Target, a DNA-binding protein from Streptococcus (possibly one domain of it): MQRLEVYKNYQHLYDLRMAILLNLSTIYLYNQDRNMCKQICYTLLEDAKNKKSYDRLAICYVRIGICTDDSKLIQKGFSLLELTDETSMLAHLKKEVETYHQPKEI

Starting design, an 80-residue minibinder: MSEKIRRLAKVAYKRIMKKIDQELDEFDKAGREEVKKSKNPEEALKEVKEARKKAKRFAESQAAEFRRASQKIIRRAKKQ

The two are predicted to dock like this:
């Protein structure tokens, strides 16, 4: 039992790493480095699934969708936030799409 | 956009360092409780000290990685 409590504190440091990765993905998105943003968001997505973090799930779906030009994935992220009544995050991610997802012409 | 990225990276780094201090304080609190509850406090203290050392090194390396990566992004953004 002693190691379980110490390992719970290691889990908090792993959560710190995920928060750092989230900030990096934001910076890569703003710099329009889609490949790096996408790669980081795949890692964050797996962690968000394991923790059932719906805000991070939606962030990852929307950002991967921006980075891969996948409107269905973007809408999946929006739908998740609508189902969980996260109106502030939904508005934020809609602004991200407007700013960083420029659909191909035609 | 380079200015916005630079400001974001600076704010994020400050928050990361503050969060590291907070998590290490929580680690120390949990470690003291583990030692108090242990039937072998001397062995528990040794394990907590080793875990604390690894936790600090891990957290600092993550912050350093963020700083290096963000500085690289800022330099590339200046060339655009």
């Amino acid at each position: 039992m002693q190691r379980l409590e110490v390992y719970k504190n290691y889990q908090h440091l792993y959560d710190l790493r995920m928060a750092i990765l989230l900030n990096l993905s934001t910076i890569y998105l703003y710099n329009q480095d889609r490949n790096m943003c996408k790669q980081i968001c795949y890692t964050l997505l797996e962690d968000a699934k394991n923790k059932k973090s719906y805000d991070r799930l939606a962030i990852c779906y929307v950002r991967i969708g921006i980075c891969t030009d996948d409107s269905k994935l973007i809408q999946k992220g929006f739908s998740l936030l609508e189902l969980t009544d996260e109106t502030s995050m939904l508005a934020h991610l809609k602004k991200e799409v407007e700013t960083y997802h420029q659909p191909k012409e035609i | 956009m380079s200015e916005k990225i630079r400001r974001l990276a600076k704010v994020a780094y400050k928050r990361i360092m503050k969060k590291i201090d907070q998590e290490l304080d929580e680690f120390d609190k949990a470690g003291r409780e583990e030692v108090k509850k242990s039937k072998n406090p001397e062995e528990a203290l040794k394990e907590v000290k080793e875990a604390r050392k690894k936790a600090k090194r891990f957290a600092e390396s993550q912050a350093a990685e963020f700083r290096r990566a963000s500085q690289k992004i800022i330099r590339r953004a200046k060339k655009q």

The site was a largely helical stretch of the target, with Glu5 and Asn9 at one end, Leu13 and Ile20 midway, and Ile27 and Tyr30 at the other end. Two binder helices lay against it. All structures and binding outcomes here were predictions, with no experimental measurements behind them.

Each mutant was made from the parent, the best design so far, and compared with it. Mutated residues are always the binder's, and the partners they touch are the target's.

## Mutant 1

Aspartate went in place of Glu34, which lay near the like-charged Glu5, and threonine in place of Ile73, which touched Ile27, Tyr28 and Asn31. In this binder, the pair was predicted to boost binding, and the mutant became the parent. Asp34 hydrogen-bonded to the backbone of Glu5 and Val6, while Thr73 lost Tyr28. The shorter acid may have traded repulsion for an anchor.

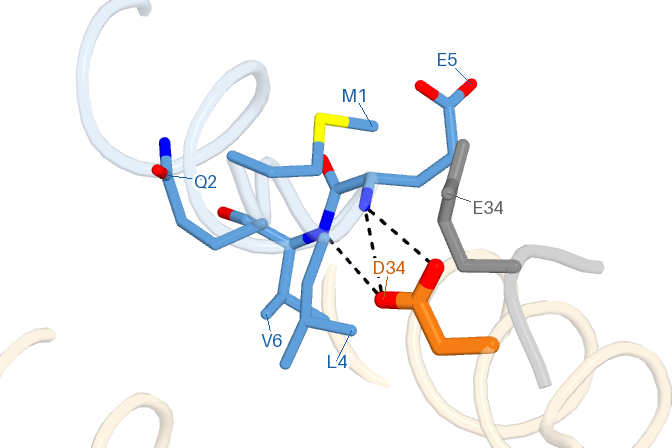
Aspartate in place of Glu34 near target Leu4, Glu5 and Val6, with the old side chain gray, the new one orange and target residues blue. Only one of the repeated predictions is pictured each time, with dashes for its possible hydrogen bonds; the text follows the consensus of the predictions, so the two can differ.

## Mutant 2

Tyrosine went in place of Val48, which rested on Val6, and tryptophan in place of Ala69, which grazed Leu24 and Tyr28. With these mutations, the binder was expected to bind far less tightly. No reliable pose emerged; one or both rings may have lacked room.

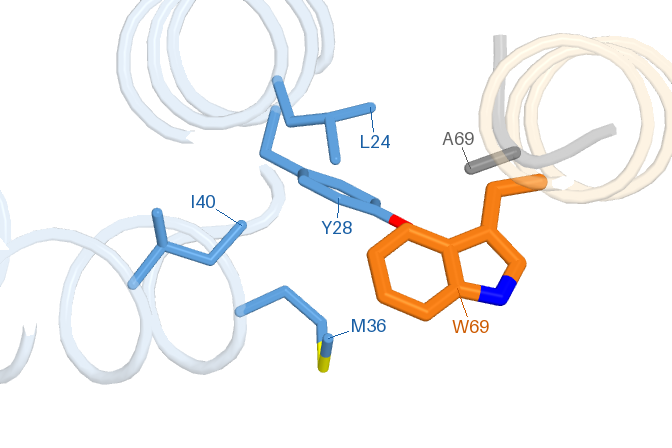
Tryptophan in place of Ala69 near target Leu24 and Tyr28.

## Mutant 3

This mutant had valine in place of Ala44, which lacked a lasting contact, and methionine in place of Ala55, which brushed Tyr10 and Leu13. Predicted binding of the target deteriorated. Met55 reached Asn9 and Leu13, but binder Phe27 lost Val6 and Tyr10, suggesting disturbed packing nearby.

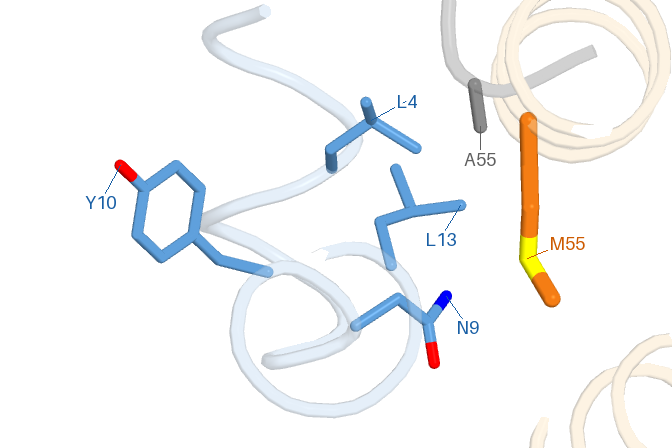
Methionine in place of Ala55 near target Asn9, Tyr10 and Leu13.

## Mutant 4

Phenylalanine went in place of the backbone-bonding Asp34, and glutamate in place of Ala55, beside Tyr10 and Leu13. These mutations were predicted to reduce binding sharply, and the complex could not be modelled confidently. Phenylalanine cannot make aspartate's hydrogen bonds, and a charge probably suited the nonpolar patch poorly.

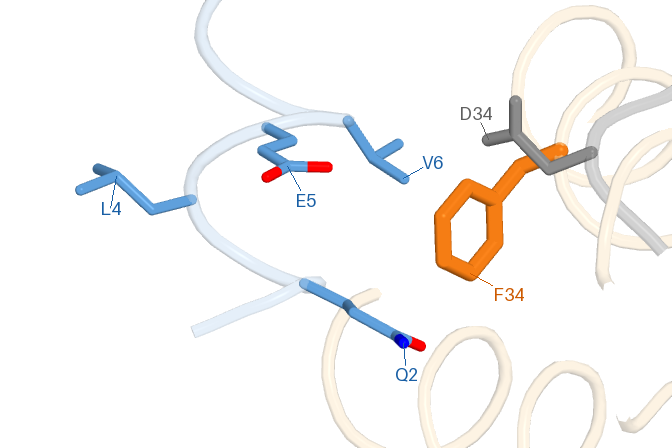
Phenylalanine in place of Asp34 near target Leu4, Glu5 and Val6.

## Mutant 5

Tyrosines went in place of Glu23, which skimmed His12 and Leu13, and Ser70, which skimmed Ile27. The binder was expected to bind less tightly. Tyr23 lay against Asn9, His12 and Leu13, whereas Tyr70 found no steady partner. Binder Glu26 lost its backbone hydrogen bond to Asn9, although that bond proved no consistent guide to outcomes.

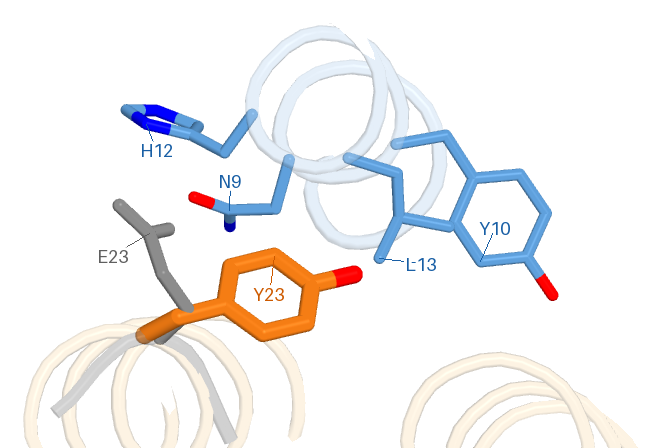
Tyrosine in place of Glu23 near target Asn9, His12 and Leu13.

## Mutant 6

Leucine went in place of Lys4, which lay on Tyr30, and lysine in place of Ala51, which grazed Val6 and Tyr7. Modelled binding deteriorated. Leu4 kept Tyr30, but Lys51 engaged nothing steadily and binder Phe27 lost Val6. A long, charged side chain may have fitted badly there.

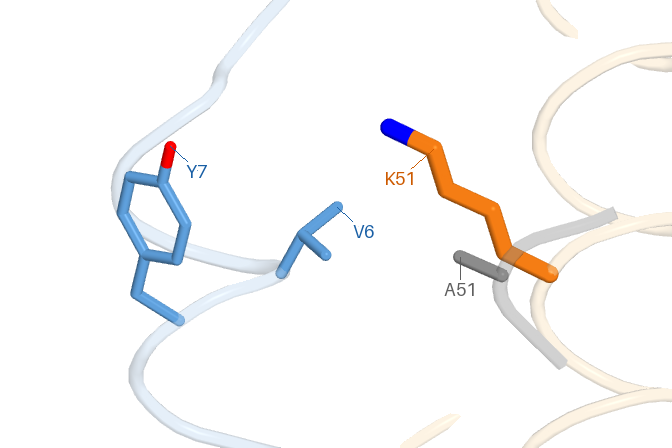
Lysine in place of Ala51 near target Val6 and Tyr7.

## Mutant 7

This mutant had phenylalanine in place of Ile16, which met Ile20, and isoleucine in place of Ala51, beside Val6 and Tyr7. The pair was predicted to reduce binding greatly. The placement was uncertain, so crowding by the larger side chains remained only a guess.

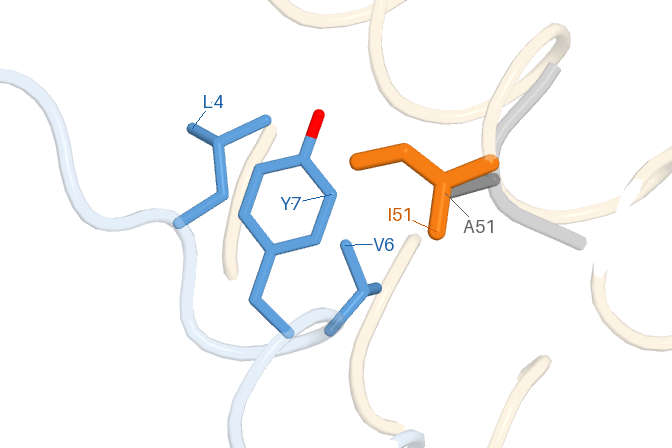
Isoleucine in place of Ala51, overlaid on the parent's pose near target Val6 and Tyr7.

## Mutant 8

Tryptophan went in place of Lys4, on Tyr30, and methionine in place of Asp34, on Leu4, Glu5 and Val6. The binder was expected to bind much less tightly. Trp4 kept Tyr30, and Met34 touched Gln2 and Val6. Nonpolar contact apparently could not replace aspartate's hydrogen bonds.

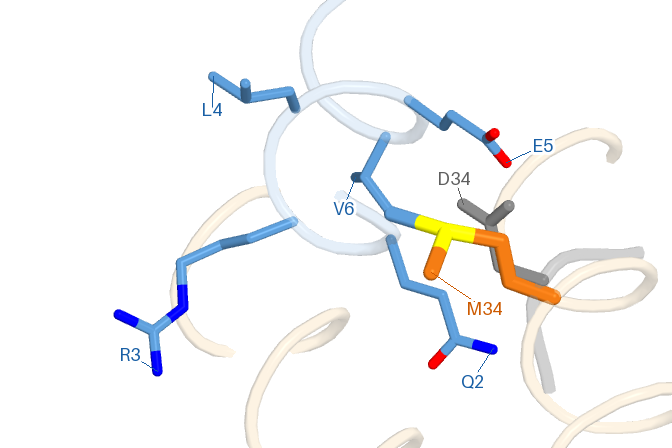
Methionine in place of Asp34 near target Gln2, Glu5 and Val6.

## Mutant 9

Tyrosine went in place of Ile16, against Ile20, and valine in place of Ala55, near Tyr10 and Leu13. Computed binding deteriorated. Tyr16 hydrogen-bonded to Asn23 and the Ala19 backbone, and Val55 touched Leu13. However, binder Asp34 lost its bond to Glu5, so local gains may have come at a distant cost.

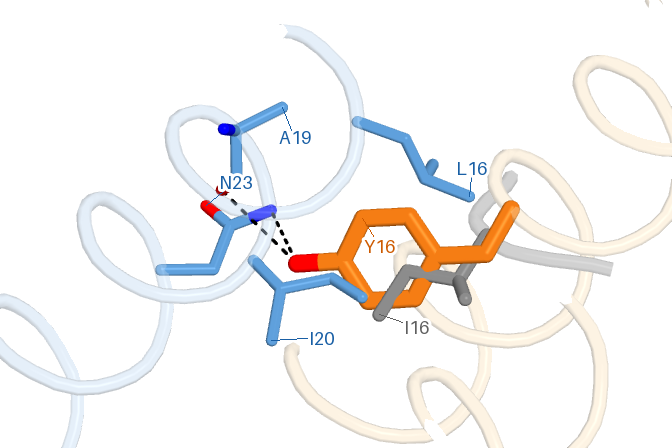
Tyrosine in place of Ile16 near target Ala19, Ile20 and Asn23.

## Mutant 10

Isoleucine went in place of Val48, on Val6, and glycine in place of Ala51, near Val6 and Tyr7. These mutations were predicted to reduce binding. Neither new residue held a contact, and binder Asp34 sat near the like-charged Glu5. Glycine may also have loosened the helix.

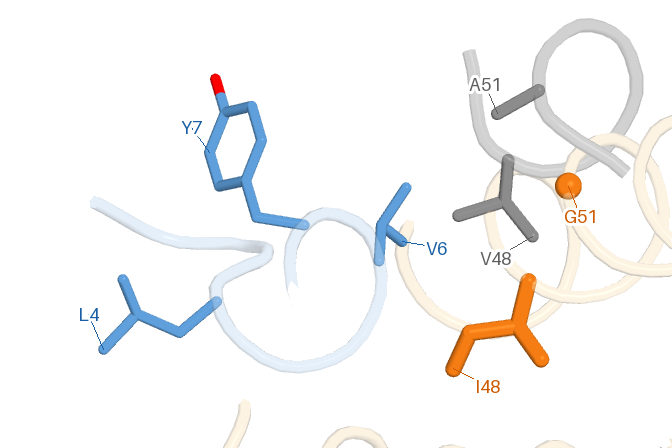
Glycine in place of Ala51 and isoleucine in place of Val48 near target Val6 and Tyr7.

## Mutant 11

This mutant had threonine in place of Ile16, against Ile20, and aspartate in place of Glu65, which now only brushed Arg17. It was expected to bind far less tightly, and no dependable pose was found. Threonine offers less nonpolar surface, and both new residues favor helices less, which may have contributed.

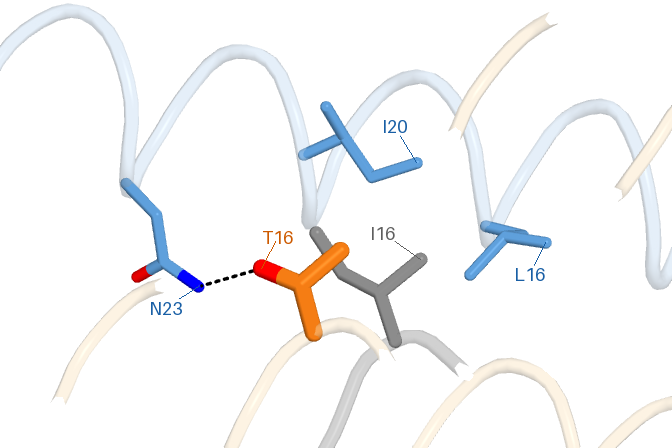
Threonine in place of Ile16 near target Leu16, Ile20 and Asn23.

## Mutant 12

Phenylalanine went in place of Ala55, which grazed Tyr10 and Leu13, and valine in place of Thr73, on Ile27 and Asn31. Predicted binding improved greatly, and both mutations were carried forward. Phe55 packed against Asn9, Tyr10 and Leu13, its backbone hydrogen-bonding to Tyr10, while Val73 regained Tyr28. The flat ring may have filled this patch as methionine and valine had not, though its share of the gain was not isolated.

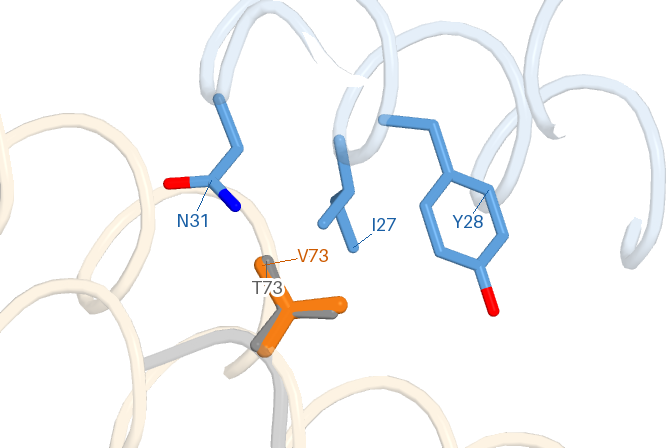
Valine in place of Thr73 near target Ile27, Tyr28 and Asn31.

## Mutant 13

Phenylalanine went in place of Met1, on Tyr30, and tyrosine in place of Ile16, on Ile20. The pair was predicted to reduce binding sharply. Phe1 lost its partner. Tyr16 again bonded to Ala19 and Asn23, but binder Ala12 lost Asn23, and binder Phe27 and Phe58 lost Tyr10, perhaps because the ring shifted the helices.

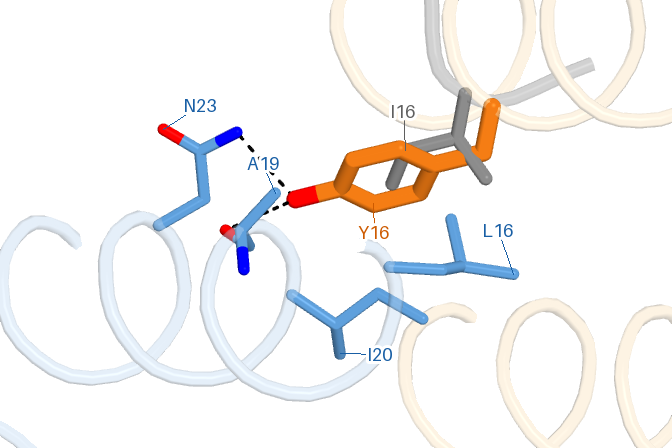
Tyrosine in place of Ile16 beside target Leu16, Ala19, Ile20 and Asn23.

## Mutant 14

Glycine went in place of Glu26, which skimmed Asn9 and His12, and isoleucine in place of Ala63, which skimmed Ile20. The binder was expected to bind much less tightly. Neither new residue engaged firmly, and binder Glu47 lost its hydrogen bond to Tyr7. A mid-helix glycine may have been destabilizing.

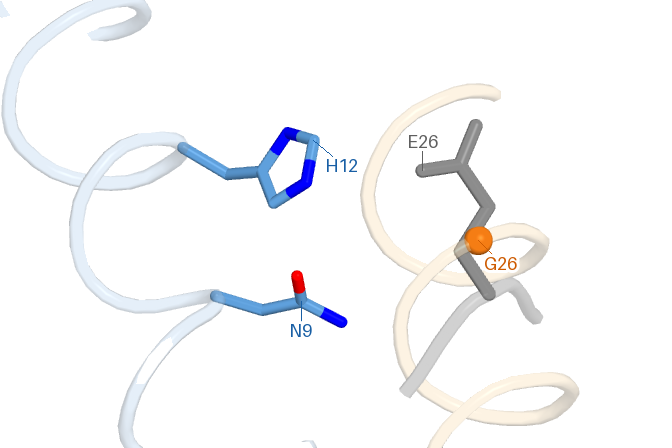
Glycine in place of Glu26 near target Asn9 and His12.

## Mutant 15

Arginine went in place of Ile16, on Ile20, and glutamine in place of Phe27, on Val6, Asn9 and Tyr10. Modelled binding deteriorated severely, leaving no trustworthy pose. Both mutations put polar groups where hydrophobic packing had been, a likely cause.

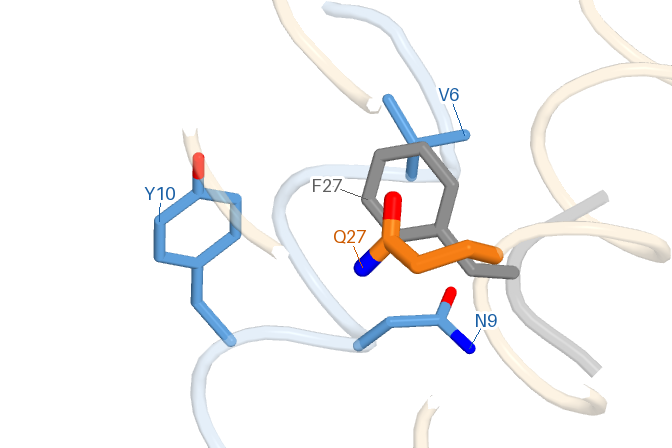
Glutamine in place of Phe27, overlaid on the parent's pose near target Val6, Asn9 and Tyr10.

## Mutant 16

Phenylalanine went in place of Leu8, on Thr26, Ile27 and Tyr30, and isoleucine in place of Glu23, now hydrogen-bonded to His12. The pair was predicted to boost binding, and this mutant became the parent. Phe8 kept leucine's partners and added Asn23, while Ile23 packed against His12. Broader nonpolar coverage may have outweighed the lost hydrogen bonds to His12 and, from binder Phe55, to Tyr10.

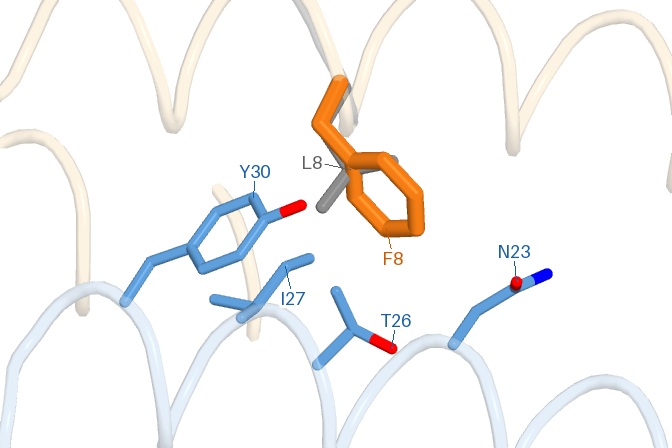
Phenylalanine in place of Leu8 near target Asn23, Thr26, Ile27 and Tyr30.

## Mutant 17

Asparagine went in place of Asp34, bonded to the Glu5 and Val6 backbone, and alanine in place of Val48, on Val6. The binder was expected to bind less tightly. Asn34 only brushed Glu5, and Ala48 lost Val6. Aspartate's charge, and not just its size, probably mattered, since a carboxylate is a strong acceptor for backbone amides.

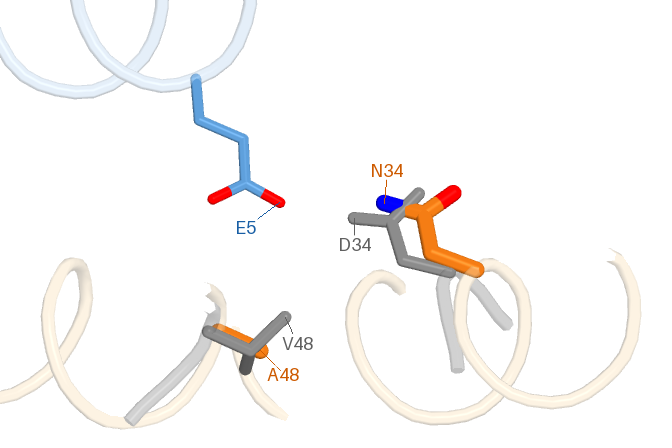
Asparagine in place of Asp34 and alanine in place of Val48 near target Glu5, with the parent overlaid on the mutant's pose.

## Mutant 18

Arginine went in place of Lys4, which touched Tyr30 and hydrogen-bonded to Tyr100, and tyrosine in place of Phe27, on Val6 and Asn9. Predicted binding deteriorated. Arg4 kept lysine's contacts and Tyr27 bonded to the Asn9 backbone, but binder Glu47 lost Tyr7. Accommodating the hydroxyl may have displaced neighboring contacts.

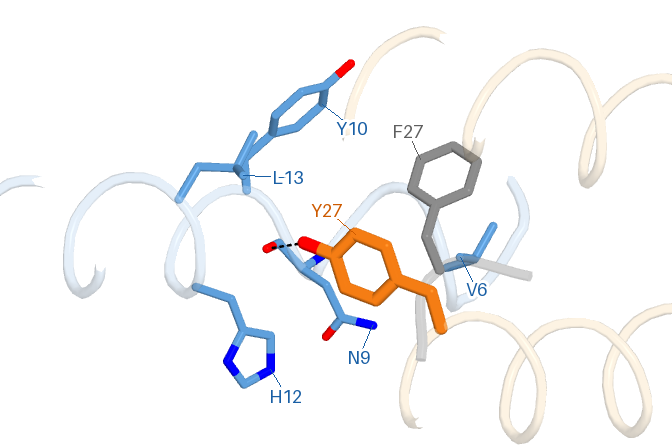
Tyrosine in place of Phe27 near target Val6, Asn9 and Tyr10.

## What the target wants

The best design was mutant 16, carrying Phe8, Ile23, Asp34, Phe55 and Val73. It had a confidently modelled interface and was predicted to bind far better than the starting design.

Final sequence: MSEKIRRFAKVAYKRIMKKIDQILDEFDKAGREDVKKSKNPEEALKEVKEARKKFKRFAESQAAEFRRASQKVIRRAKKQ

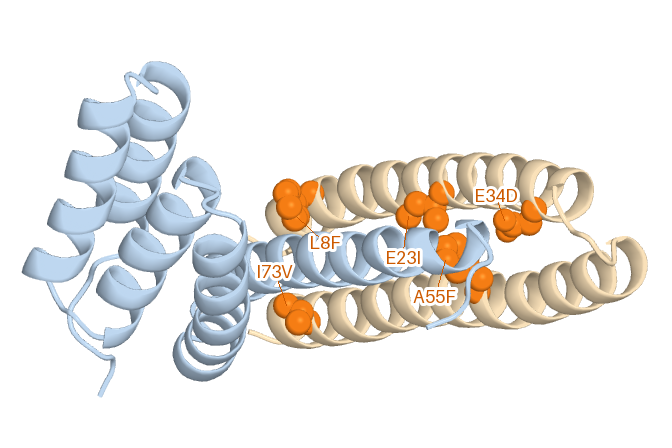
The final complex, target pale blue and binder pale orange, with side chains that differ from the start as orange spheres.

Because mutations came in pairs, individual preferences remained inferences. The predictions favored phenylalanines along the site: binder Phe27 and Phe55 over target Val6, Asn9, Tyr10 and Leu13, and binder Phe8, with the unchanged Phe66, around target Asn23 and Ile27. Branched nonpolar side chains suited binder positions 16, 23, 48 and 73, facing Ile20, His12, Val6 and Ile27 respectively. At the edges, the models favored binder Asp34 for the Glu5 and Val6 backbone, and retained Lys4 by Tyr30 and Tyr100.

The predictions disfavored replacing binder Ile16, Phe27, Asp34, Val48 or Ala51 with anything tried, adding glycine to the helices, and putting large rings at binder positions 69 and 70. A new hydrogen bond was no assurance of better predicted binding when contacts elsewhere were lost.